The binder covers a patch of a Flavobacterium transglutaminase domain-containing protein where helices, loops and strands meet. A tryptophan, a tyrosine, a proline, leucines and phenylalanines give this surface a nonpolar character, with asparagines and charged residues among them.

Target sequence: MLTKIALDLGIGDWNSLLEHVRDLPYGRNANRRDLSLVLTEAKGSCSSKHALLKAIADENYIPAKLILGVYRMSRRNTPGIGNTLENSGLDFIPEAHCYLDLGGFKFDFTAANSDFSKLKADILHEIEIEPDQVSDFKVKFHQNFVRDWIASEKIALDYDQVWKLRENCIARLSDNTTFSSDLDKV

Starting sequence of the 66-residue minibinder: KLTEEQKKLIKNPIEGLETNLKLIEKAMKKAKKDGKITKEEKKEFKKIKKDKKKLIKELEKILEEN

Computed backbone of the complex, before any changes:
């Protein structure tokens, strides 16, 4: 059980776990399918951190939903992307992000300075997912959302052009902040 | 008859609900100050408070019986 690993580290309640995981540095774990590595490697992404929290909540019958959201990523809500979208023809790119729903309210435990209220107005779509869906499923869901968005909004760029711009945004964000939208892509 | 580990697990839902309520109260206080709290958010908060009361009642009954 993941709960035992947390207890062995001296983390004995839900509040302490939330604070501990939120404060862990951002990083990729050696195996994205092993949620215990968030605790034992002392790092994680928005995906692995929230998947771990959801998994431990389930083990302890604590109400929590793991949410995969898609939001309008732009310089306004994500300043770390800098001017990457300038002159691209896009005001934003749909970006996937994981967070928790606690009693109908959304909370982001990615980093100590994370604040879901800064993204709330920019949410395009949300689905509830399970912890094992934060890797392959999330990537495919995100890519398909972007494909559908290009078609439905008649975006003047094709998928490959948009996805390259998305990757440039993520690269710039990783260089500029500890809050990376790195979604466990290997 | 419940083991000491099972009694600890049953206690975790209560602490977890209390923690979640505290987080929600803090978020609602901020949203209310900003004039952004919705009717649906108020309804959700009342629901989780009711659900906490029901869960605590049931857990206390189970613990008393063991």
């Amino acid at each position: 059980m993941l709960t035992k690993i947390a207890l062995d580290l001296g983390i004995g309640d839900w509040n302490s776990l939330l604070e501990h995981v939120r404060d862990l540095p951002y990083g990729r774990n050696a195996n994205r399918r092993d949620l215990s590595l968030v605790l034992t490697e002392a790092k994680g992404s928005c995906s692995s951190k929230h998947a771990l929290l959801k998994a431990i909540a389930d083990e302890n019958y604590i109400p929590a939903k793991l949410i995969l959201g898609v939001y309008r990523m732009s310089r306004r809500n994500t300043p770390g992307i800098g001017n990457t979208l300038e002159n691209s023809g896009l005001d934003f790119i749909p970006e996937a992000h994981c967070y928790l729903d606690l009693g109908g309210f959304k909370f982001d435990f990615t980093a100590a300075n994370s604040d879901f209220s800064k993204l709330k107005a920019d949410i395009l779509h949300e689905i509830e997912i399970e912890p094992d869906q934060v890797s392959d499923f999330k990537v495919k869901f995100h890519q398909n959302f972007v494909r559908d968005w290009i078609a439905s909004e008649k975006i003047a760029l094709d998928y490959d052009q948009v996805w390259k711009l998305r990757e440039n945004c993520i690269a710039r964000l990783s260089d500029n902040t500890t809050f990376s939208s790195d979604l466990d892509k290997v | 008859k419940l083991t000491e580990e099972q009694k600890k697990l049953i206690k975790n839902p209560i602490e977890g609900l209390e923690t979640n309520l505290k987080l929600i109260e803090k978020a609602m206080k901020k949203a209310k100050k900003d004039g952004k709290i919705t009717k649906e958010e108020k309804k959700e908060f009342k629901k989780i408070k009711k659900d906490k009361k029901k869960l605590i009642k049931e857990l206390e009954k189970i613990l008393e019986e063991n």

All structures and binding outcomes here are computed predictions, not measurements.

## Arginine at binder position 30

In silico, arginine in place of Lys30 should leave affinity about the same. The lysine, on the binder's first helix, forms a salt bridge with the target's Asp115, while arginine finds no steady partner. The bridge appears dispensable, and the starting design remains the running best.

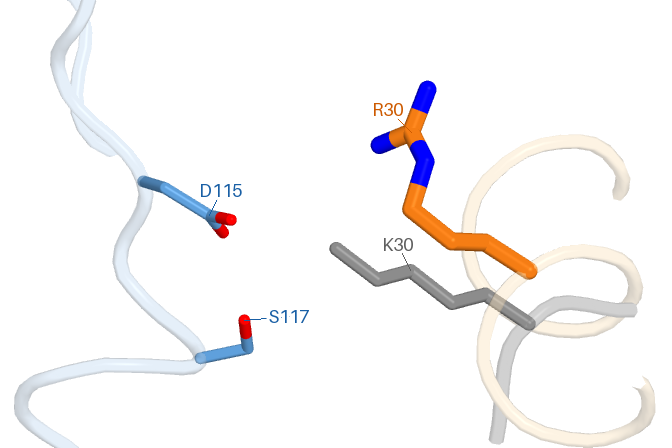
Arginine in place of Lys30 near Asp115 and Ser117, with the old side chain gray, the new one orange and target residues blue. Only one of the repeated predictions is pictured each time, with dashes for its possible hydrogen bonds; the text counts only contacts that most of the models share.

## Aspartate at binder position 15

With aspartate in place of Glu15, binding is expected to stay level with the running best. The first-helix glutamate hydrogen-bonds to the backbone of the target's Trp14 and Asn15, and rests against Trp14 and the like-charged Asp13. The shorter aspartate keeps no lasting contact. Perhaps reduced repulsion offsets the lost bonds. The glutamate stays.

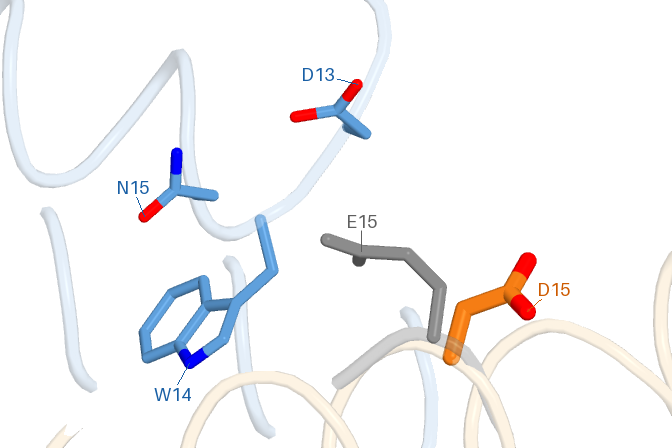
Aspartate in place of Glu15, beside the target's Asp13, Trp14 and Asn15.

## Isoleucine at binder position 15

Isoleucine in place of Glu15 is a probable impairment and is set aside. Its side chain cannot make hydrogen bonds and only grazes the target's Asp13, and the binder's Pro13 loses contact with the target's Tyr61. Since aspartate gives up the same bonds harmlessly, the likelier problem is a branched, nonpolar group in polar surroundings.

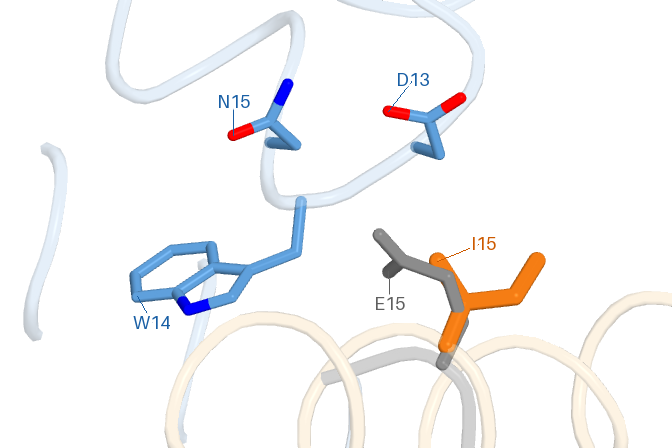
Isoleucine in place of Glu15, beside the target's Asp13, Trp14 and Asn15.

## Valine at binder position 23

Should the binder carry valine in place of Leu23, its predicted affinity falls sharply. The leucine reaches from the first helix to Phe107 on a target strand, whereas the valine candidate has no reliable docked arrangement. A shorter side chain plausibly leaves a gap beside the ring, though that cannot be confirmed. Leucine is kept.

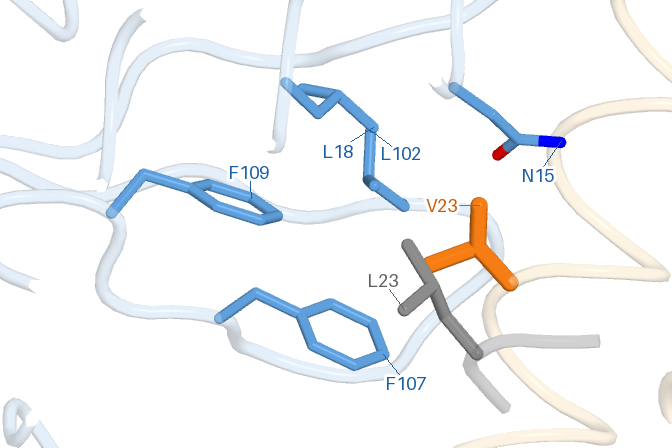
Valine in place of Leu23, with the target's Asn15, Leu18, Leu102, Phe107 and Phe109.

## Threonine at binder position 13

With threonine in place of Pro13, the binder is predicted to hold the target far more tightly. Both residues lie against the target's Tyr61, but threonine adds a hydrogen bond to the backbone of its Asn60. Unlike proline, it has a hydroxyl and a backbone NH, which may serve both the interface and the first helix. Although the binder's Lys30 loses its salt bridge, this candidate becomes the running best.

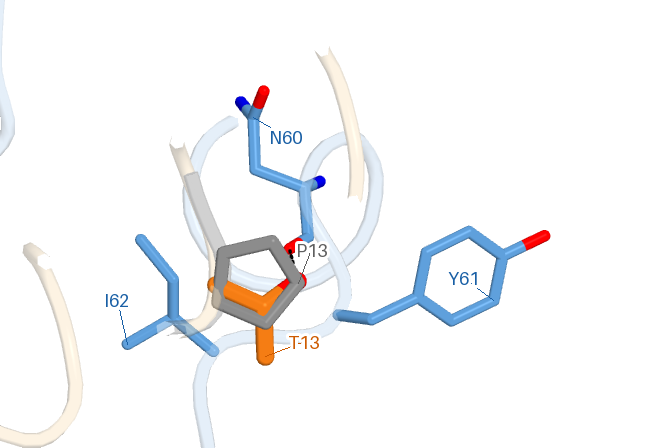
Threonine in place of Pro13, beside the target's Asn60, Tyr61 and Ile62.

## Tryptophan at binder position 15

For tryptophan in place of Glu15, the computed verdict is strongly detrimental. The large ring merely brushes the target's Gly12 and Asp13, replacing none of glutamate's bonds. Together, the three substitutions suggest that this site prefers a polar, perhaps specifically acidic, side chain to a hydrophobic one. Glutamate remains.

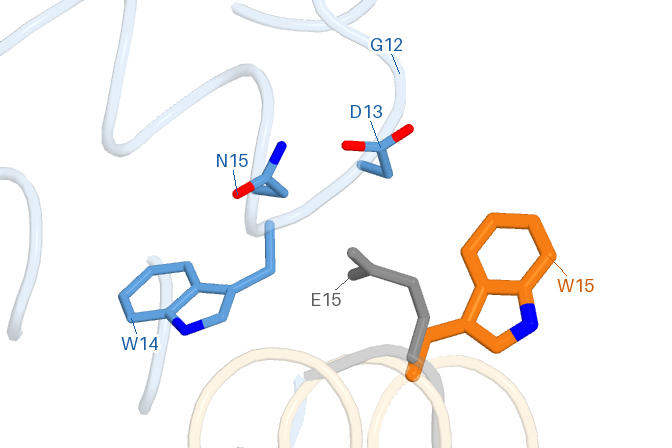
Tryptophan in place of Glu15, with the target's Gly12, Asp13, Trp14 and Asn15.

## Leucine at binder position 27

In silico, leucine in place of Ala27 should make little difference to affinity. The first-helix alanine touches the target's Phe107, and leucine reaches Phe105 as well. There seems to be room for a larger group, but the added contact brings no clear benefit, so alanine stays.

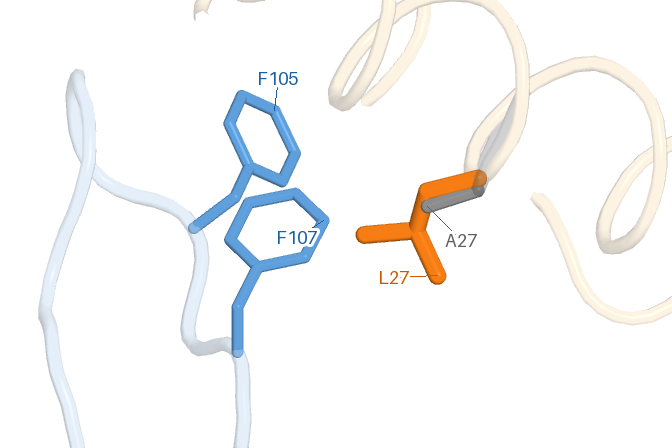
Leucine in place of Ala27, beside the target's Phe105 and Phe107.

## Lysine at binder position 17

Once lysine stands in place of Leu17, binding is expected to decrease relative to the running best. Both side chains extend from the first helix to the target's Pro63, but a flexible, charged lysine is probably a poorer partner for that nonpolar ring. The salt bridge from the binder's Glu41 to the target's Lys120 also disappears. Leucine is retained.

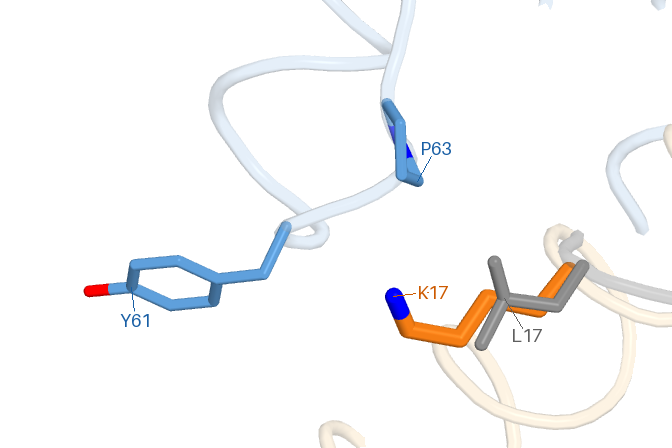
Lysine in place of Leu17, near the target's Tyr61 and Pro63.

## Glycine at binder position 19

Glycine in place of Thr19 probably impairs binding. Threonine sits against the target's Trp14 and Asn15, while glycine offers only a backbone hydrogen bond to Asn15. The binder's Glu15 also loses its bond to that asparagine's backbone. Lost packing and a more flexible first helix could both contribute, and threonine stays.

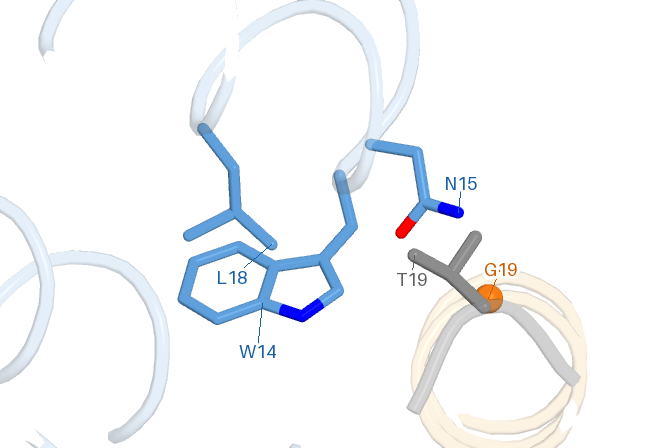
Glycine in place of Thr19, with the target's Trp14, Asn15 and Leu18.

## Alanine at binder position 9

Should the binder carry alanine in place of Leu9, its modelled affinity falls. Leucine covers the target's Asn60 and Tyr61, but alanine reaches only the tyrosine. The binder's Asn12 lets go of Asn60, and its Thr13 moves its hydrogen bond to the backbone of Tyr61. New contacts from Thr13 to the target's Pro63 and from the binder's Ile48 to the target's Gly104 do not compensate. Leucine appears to hold this end of the first helix in register, and it is kept.

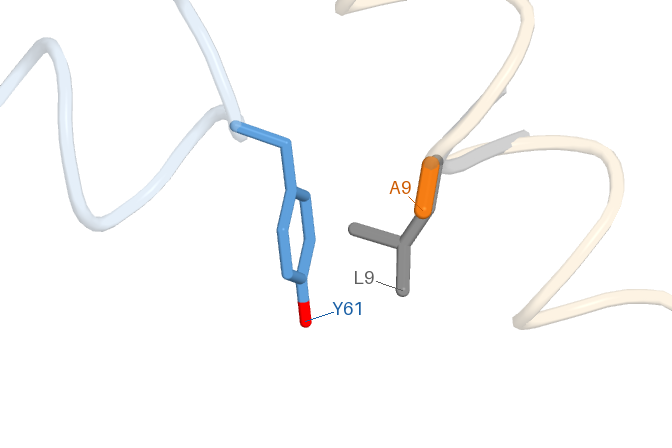
Alanine in place of Leu9 near the target's Tyr61, with the old binder laid onto the new pose.

## Serine at binder position 20

With serine in place of Asn20, the binder is predicted to hold the target far more loosely. From the first helix, asparagine hydrogen-bonds to the target's Trp14 and the backbone of Pro63, and leans on Leu102. Serine may be too small to fill this space, although the candidate yields no trustworthy pose to check. The mutation is dropped.

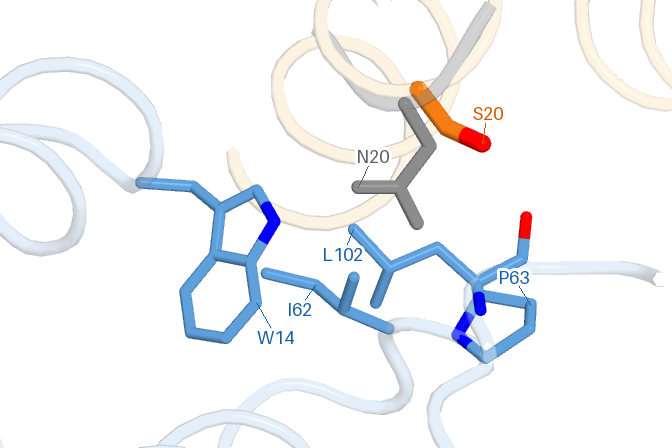
Serine in place of Asn20, laid onto the earlier design's pose, with the target's Trp14, Ile62, Pro63 and Leu102.

## Lysine at binder position 41

For lysine in place of Glu41, the computed verdict is inconsequential. The glutamate, on the second helix, pairs with the target's Lys120, whereas lysine lies against the target's Phe105. Either the salt bridge matters little or the new packing makes up for it. The running best is unchanged.

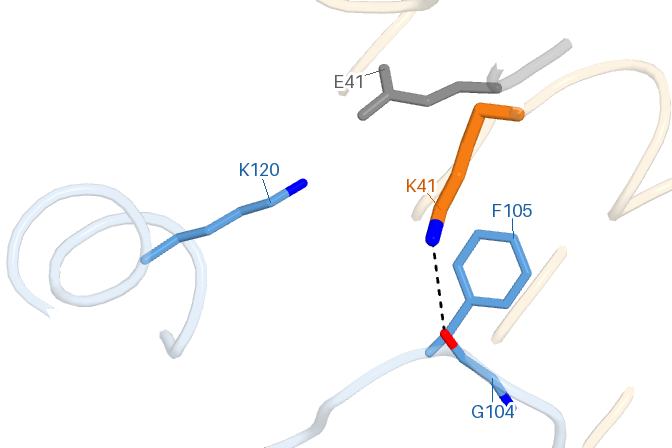
Lysine in place of Glu41, with the target's Gly104, Phe105 and Lys120.

## Phenylalanine at binder position 16

In silico, phenylalanine in place of Gly16 should lower affinity greatly. Glycine makes only faint contact with the target's Trp14 and Ile62, and the phenylalanine candidate cannot be placed with confidence. The first helix probably runs too close to the target here to admit a ring. Glycine stays.

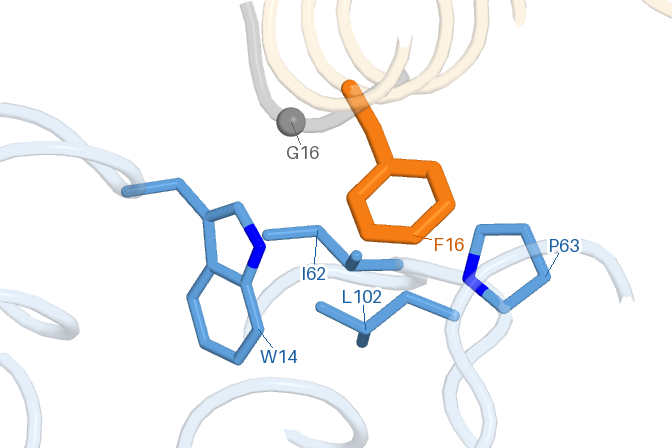
Phenylalanine in place of Gly16, with the target's Trp14, Ile62, Pro63 and Leu102.

## Isoleucine at binder position 20

With isoleucine in place of Asn20, binding is expected to stay about level. Isoleucine gives up both hydrogen bonds but nestles against the target's Pro63 and Leu102, and the binder's Ile24 gains contact with the target's Gly103. Set beside serine, this suggests that filling the space matters more than polarity. Asparagine is retained.

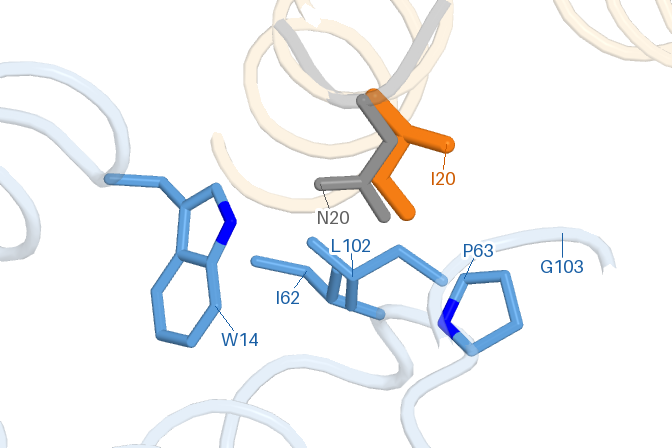
Isoleucine in place of Asn20, with the target's Trp14, Ile62, Pro63, Leu102 and Gly103.

## Tryptophan at binder position 52

Tryptophan in place of Lys52 is a probable improvement. The second-helix lysine scarcely reaches the target's Leu102 and Gly103, while tryptophan settles on Pro63 and Gly103. A broad ring plausibly suits the flat surfaces of proline and glycine. The binder's Ile48 shifts from the target's Phe105 to Gly103, and its Glu44 now meets Phe105. This mutation is carried forward.

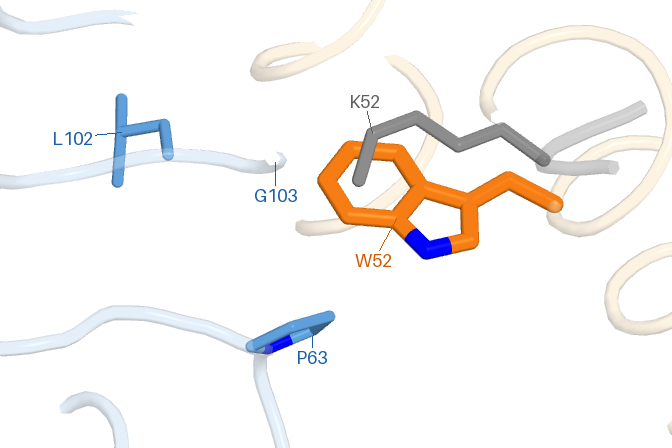
Tryptophan in place of Lys52, beside the target's Pro63, Leu102 and Gly103.

## What the target asks of a binder

The best design overall carries threonine in place of Pro13 and tryptophan in place of Lys52. Its interface is modelled with confidence, and its predicted binding is far better than at the start.

Final sequence: KLTEEQKKLIKNTIEGLETNLKLIEKAMKKAKKDGKITKEEKKEFKKIKKDWKKLIKELEKILEEN

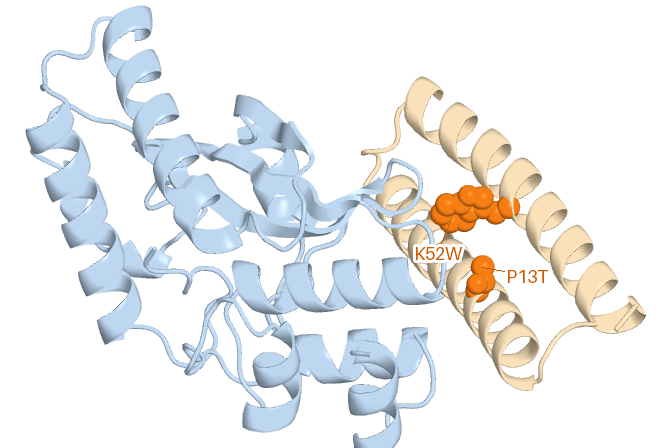
The final complex, with the target pale blue, the binder pale orange and the side chains that differ from the start as orange spheres.

The predictions favor a first helix that meets the target's Asn60–Pro63 stretch with Leu9, a hydrogen-bonding Thr13 and a nonpolar Leu17, and that reaches the target's Phe107 with Leu23. Near the target's Trp14, they favor an acidic residue at binder position 15, glycine at 16, threonine at 19, and a side chain the size of asparagine or isoleucine at 20. On the second helix, they favor tryptophan at 52, over the target's Pro63 and Gly103.

Binder positions 27, 30 and 41 tolerate the substitutions tried, and neither salt bridge appears essential. The changes to avoid, according to the predictions, are smaller side chains at 9, 19, 20 and 23, hydrophobic bulk at 15 and 16, and lysine at 17.